# Fitting a nanobody to the helical face of a DUF2007 protein

The surface this nanobody covers is mostly helical. One helix offers a patch of greasy side chains next to polar and acidic ones, and part of a second helix lies alongside. The target is a DUF2007 domain-containing protein from Halovibrio, and the sequence here may be just one domain of it.

Target: MTQVVSATYNSTMQAVNAYDELISMDFPREKVFFDKDANVVKVIVPDPGQREAQEMLNRHEPVDVQITPYEE

Starting nanobody: QVQLQESGGGLVQAGGSLRLSCAASGGTSSLRNMAWFRQAPGKAREFAAGITVRSGVTDYEDSVKGRFTISRDNAKNTMYLQMNSLKPEDTAVYYCAAATIYRGSGYNSESYYSYWGKGTQVTVSS

Predicted structure:
């Protein structure tokens, strides 16, 4: 099952640090998205990667995290 | 190990400008975040400006916002701080700082950064 993990941050620096960490890992760049105006990072992950993605996003102390099914 | 060297400090009259440089060497491919901190006489060392290495995203302490500009030249592994409209309150030792790992929040805290330069004095006279 593939999911979208969406994290909202209090500052652009937090959001970009979270994004940059994901890019530095094995996550495909086409599955990681950054909305600078909203300070949101989204990651499309299959089940094996879901916990790692959540842990990395949470490391940067988001104000909100949403997990939704990826509809494809 | 990352080594940081500041330069560009000096004496300047209020309203003037200075440009600080921080040259990074040793292990620079692992740089993630860089920042300028400053320590005024009798005060704690405080965050002034920060920049992400990969994306170039910046942030500033409120008292310098609009007057200071942080930037980085990737080819030279050198970070800059352009300081305009300088005030006597900007008098401080300015330190270059760098982080090579991602941490939690707190990029405006000293503990976020593992590598530090020795500092360069900036003195703004009335």
């Amino acid at each position: 099952m593939t999911q979208v993990v969406s994290a909202t941050y209090n500052s652009t620096m937090q959001a970009v640090n979270a994004y940059d960490e994901l890019i530095s890992m094995d996550f495909p760049r086409e599955k990681v998205f950054f909305d600078k105006d909203a300070n949101v990072v989204k990651v499309i992950v299959p089940d094996p990667g879901q916990r790692e993605a959540q842990e990395m996003l949470n490391r940067h102390e988001p104000v909100d995290v949403q997990i939704t099914p990826y509809e494809e | 190990q990352v080594q940081l060297q500041e330069s560009g400090g000096g004496l300047v009259q209020a309203g003037g400008s200075l440009r600080l440089s921080c040259a990074a060497s040793g292990g620079t491919s692992s740089l993630r975040n860089m920042a300028w901190f400053r320590q005024a006489p009798g005060k704690a060392r405080e965050f002034a400006a920060g920049i992400t290495v990969r994306s170039g995203v910046t942030d500033y302490e409120d008292s310098v916002k609009g007057r200071f500009t942080i930037s980085r030249d990737n080819a030279k592994n050198t970070m800059y701080l352009q300081m305009n409209s300088l005030k006597p309150e900007d008098t401080a030792v300015y330190y270059c700082a760098a982080a090579t790992i991602y941490r939690g929040s707190g990029y405006n805290s000293e503990s976020y950064y593992s590598y530090w330069g020795k500092g360069t004095q900036v003195t703004v006279s009335s």

Every structure and binding effect here is computed, and none is measured. Residues are numbered sequentially along each chain, not by an antibody scheme. All mutations are in the binder, and each variant is compared with the baseline, the best design so far.

## CDR1 and CDR2 along the main helix

There is reason to expect that N33->Y + S55->G makes binding weaker. In the baseline, N33 in CDR1 hydrogen bonds to target N17, and S55 in CDR2 to target D20. The variant has no reliable modelled placement. Tyrosine adds bulk and glycine removes a hydroxyl, but their effects cannot be separated.

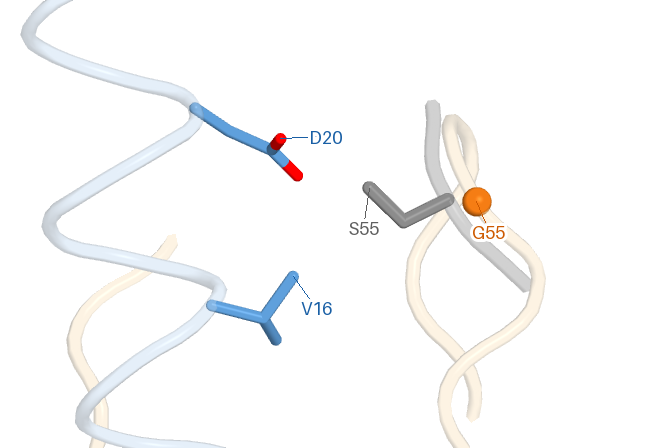
S55->G overlaid on the earlier pose near V16 and D20, with the old side chain gray, the new one orange and target residues blue. Only one of the repeated predictions is pictured each time, with dashes for its possible hydrogen bonds; a bond that most other predictions lack is treated as absent in the text.

With R54->G, the binder is predicted to hold the target less tightly. This CDR2 arginine lies against target D20 and I23 and forms a salt bridge with D20. Glycine offers neither reach nor charge, and the pose becomes uncertain. Those contacts seem to outweigh any repulsion from nearby target R29.

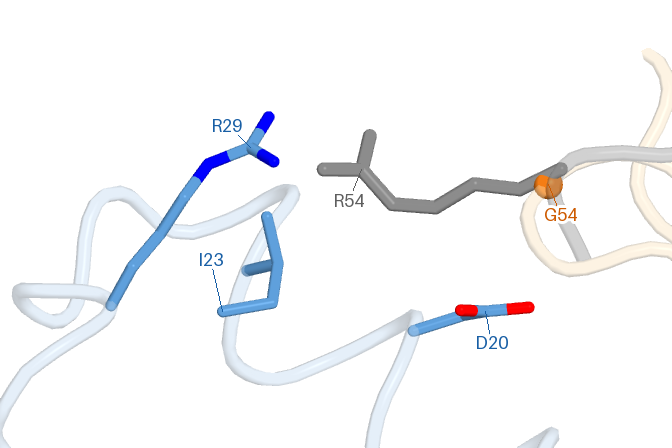
R54->G with target D20, I23 and R29.

Summary for G50->W: a predicted setback. G50, in CDR2, only grazes target M13. Tryptophan could in principle cover that methionine, but no convincing complex emerges, perhaps because the ring has too little room.

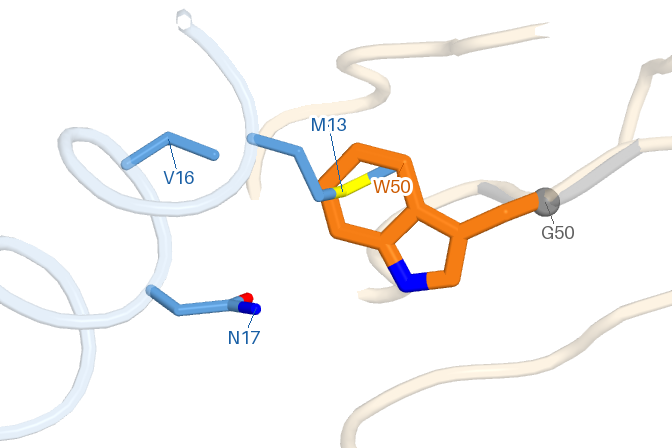
G50->W overlaid on the earlier pose beside target M13, V16 and N17.

## The acidic patch and the greasy patch

We can expect Y102->R to weaken binding. Y102, in CDR3, rests across target D20, E21 and H60. Arginine looks like a natural partner for two acids, yet the variant finds no dependable pose. The broad, flat ring may matter more here than a complementary charge.

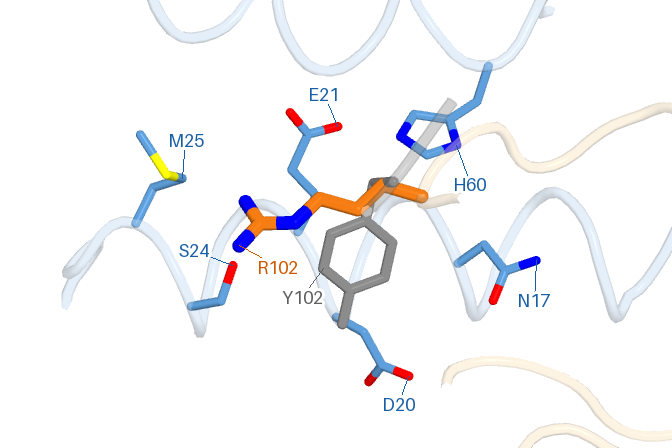
Y102->R among target N17, D20, E21 and H60.

With V57->N, the modelled binder appears to grip less tightly. V57, in CDR2, nestles against target T12 and V16, and with asparagine its placement is unclear. A polar amide is probably a poor substitute on this largely nonpolar spot.

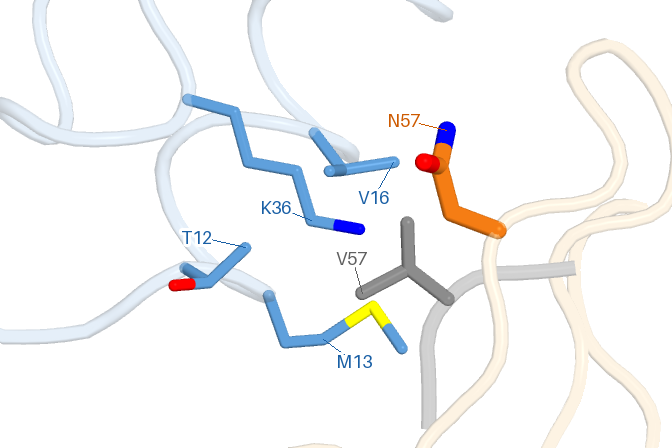
V57->N near target T12, M13 and V16.

Summary for T52->S: a predicted improvement. The CDR2 threonine leans on target M13 and V16, whereas serine hydrogen bonds to target D20. Dropping a methyl group may let the hydroxyl settle more comfortably against the helix. S52 joins the baseline.

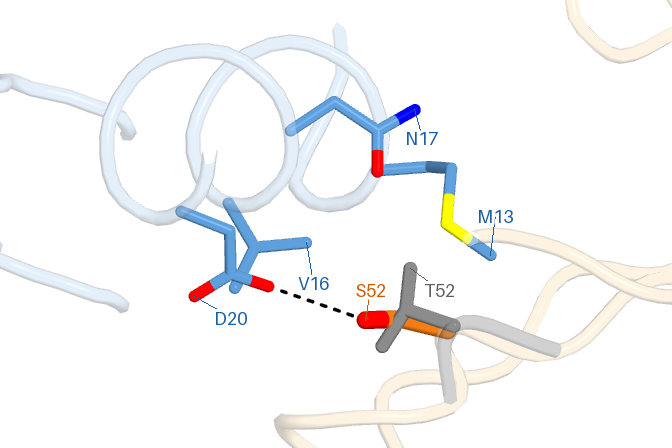
T52->S with target M13, V16, N17 and D20.

## The second helix and the CDR2 contacts

There is reason to expect that G104->R strengthens binding. The CDR3 glycine just brushes target R59 and H60, while arginine lies along R59. Binder Y107 also gains a hydrogen bond to target S11 and contact with Q14. Although both arginines are positive, their long chains and flat tips can stack, which may explain the gain. R104 is carried forward.

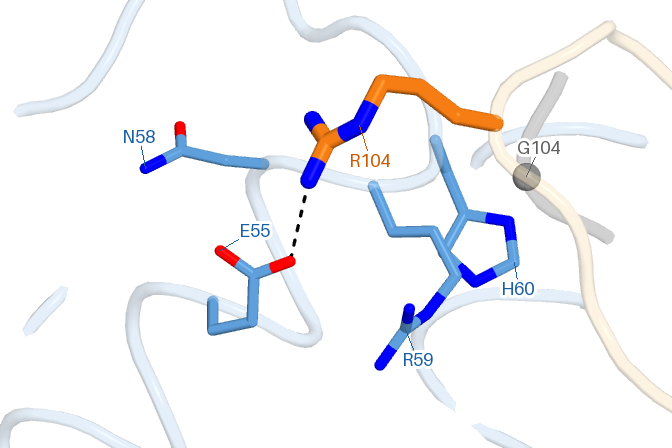
G104->R beside target N58, R59 and H60.

With S52->D + D59->E, predicted binding is much weaker. In the current baseline, S52 makes only light contact with target M13, V16, N17 and D20, and binder D59 skims M13. The variant cannot be placed with confidence. An aspartate near D20 could be repelled, though the longer glutamate may also contribute.

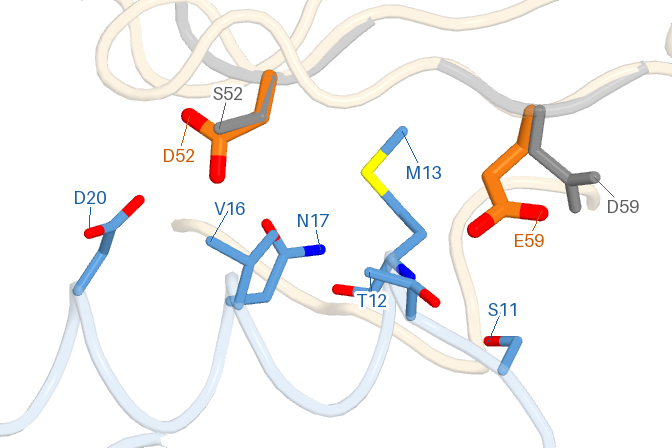
S52->D + D59->E overlaid on the earlier pose near target M13, V16, N17 and D20.

Summary for R54->T: a large predicted setback. Arginine sits against target D20, and threonine still touches D20 and hydrogen bonds to it, without the clash of charges near target R29. These contacts do not explain the drop. Taken with the glycine variant, it suggests that arginine's length or positive charge matters.

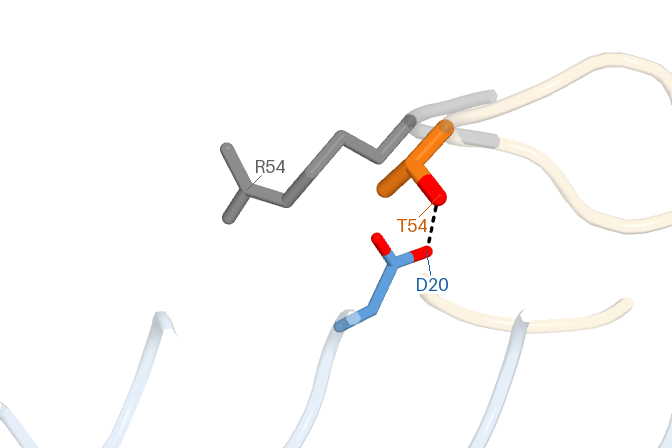
R54->T beside target D20.

## Aromatic side chains around M13 and N17

Y112->P is expected to make binding much weaker. This CDR3 tyrosine has only a glancing contact with target N17, yet proline leaves no trustworthy pose. Proline restricts the backbone and removes its amide hydrogen, so the loop's shape may be what suffers.

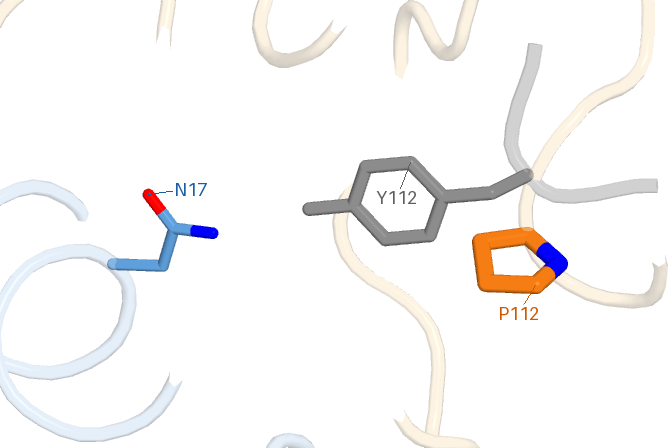
Y112->P near target N17.

With G106->S + Y107->W, the binder is predicted to bind far less tightly. In CDR3, G106 has no lasting target contact, while Y107 covers target M13 and Q14 and hydrogen bonds to S11. The variant's position is unresolved. Tryptophan is larger and lacks the hydroxyl, and serine limits the turns that glycine allows, so either could be responsible.

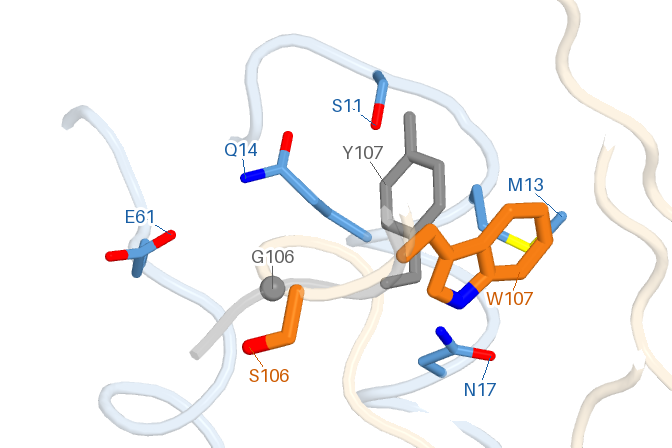
G106->S + Y107->W overlaid on the earlier pose near target S11, M13 and Q14.

Summary for S52->I + Y102->N: a large predicted setback. Isoleucine puts a branched, greasy group where serine lightly meets the helix. Asparagine replaces a ring that now spans target N17, D20, E21 and H60. No credible pose results. That fits a preference for a small residue at 52 and a ring at 102, without isolating either.

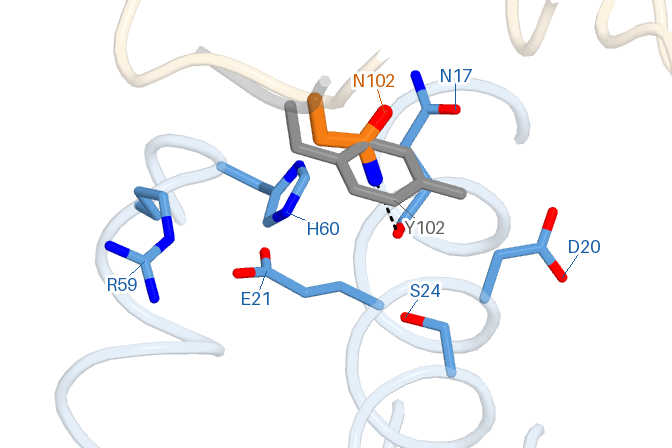
Y102->N among target N17, D20, E21 and H60.

## Around N17, V16 and Y19

There is reason to expect that N33->I leaves binding about the same. The hydrogen bond to target N17 gives way to nonpolar contact with target M13. Meanwhile, binder S52 bonds to N17, binder R54 bonds to target S24 and is no longer close to R29, and binder S55 meets target V16. The exchanges seem to cancel out, and the baseline keeps N33.

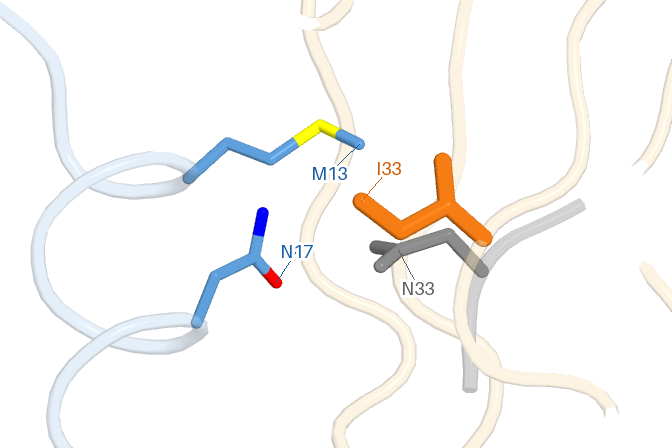
N33->I with target M13 and N17.

With S55->L, the modelled binder appears to hold on more tightly. Serine by now only skirts target V16 and D20, whereas leucine fits against V16 and Y19, plausibly burying more nonpolar surface. Two binder tyrosines also gain hydrogen bonds, Y102 to target D20 and Y112 to target N17. L55 enters the baseline.

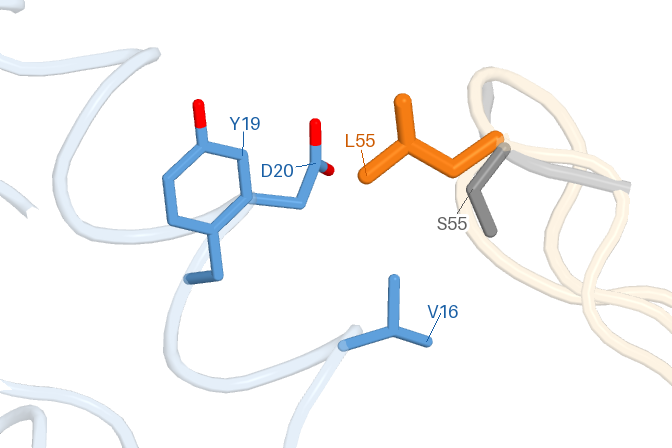
S55->L beside target V16, Y19 and D20.

## CDR3 behind the contact surface

Summary for Y113->F: a large predicted setback. The mutation removes just a hydroxyl, and neither residue keeps steady contact with the target. Yet two hydrogen bonds vanish elsewhere, from binder R104 to the backbone of target N58 and from binder Y112 to target N17. The hydroxyl may help hold CDR3 in shape.

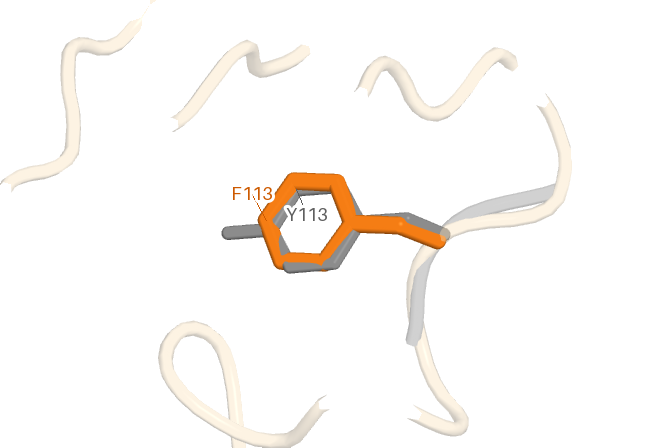
Y113->F with the old binder overlaid on the new pose and no target residue close enough to draw.

We can expect A99->N + I101->Y to strengthen binding. Neither CDR3 position consistently touches the target, before or after. The new contact is in CDR1, where binder R32 forms a salt bridge with target D20. The larger, more polar side chains may reposition neighbouring loops, though neither can be credited alone. Both are kept.

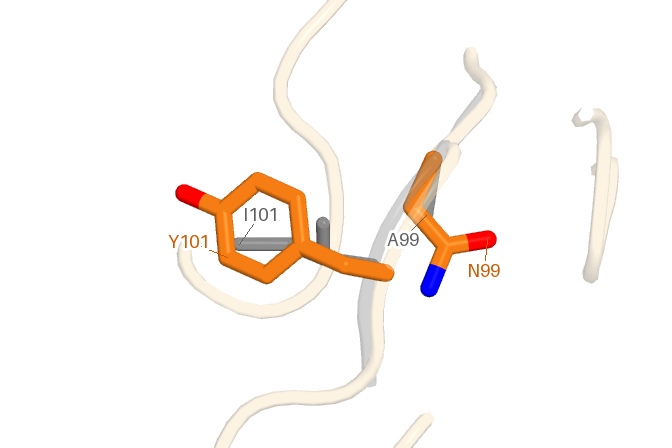
A99->N + I101->Y, with no target residue close enough to draw.

## The whole interface

The best design overall carries T52->S + S55->L + A99->N + I101->Y + G104->R. It is predicted to bind far better than the starting nanobody, with a confidently modelled interface.

Final nanobody: QVQLQESGGGLVQAGGSLRLSCAASGGTSSLRNMAWFRQAPGKAREFAAGISVRLGVTDYEDSVKGRFTISRDNAKNTMYLQMNSLKPEDTAVYYCAANTYYRRSGYNSESYYSYWGKGTQVTVSS

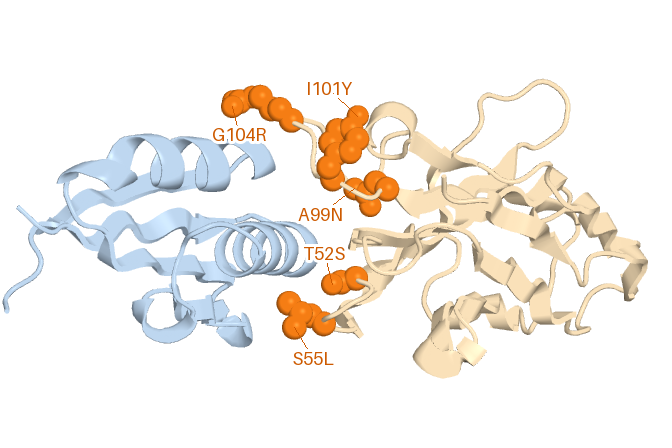
The final complex, with the target pale blue, the binder pale orange and side chains that differ from the start as orange spheres.

The predictions favor a binder that surrounds target D20 with positive and polar partners: salt bridges from R32 and R54, and a hydrogen bond from Y102, whose ring also covers target N17, E21 and H60. Next door, they favor nonpolar L55 and V57 over target T12, M13, V16 and Y19, with a small serine at binder position 52.

Target N17 takes hydrogen bonds from binder N33 and Y112, although isoleucine does about as well at 33. At the edges, binder Y107 covers target M13 and Q14, and binder R104 reaches target R59 and the N58 backbone. Behind the interface, the predictions favor tyrosine at 113 and the pairing of N99 with Y101.

They disfavor tryptophan at binder position 50, short replacements for R54, a polar amide at 57, arginine at 102 and proline at 112. Even a lost hydroxyl away from the target, as at 113, can carry a large predicted cost.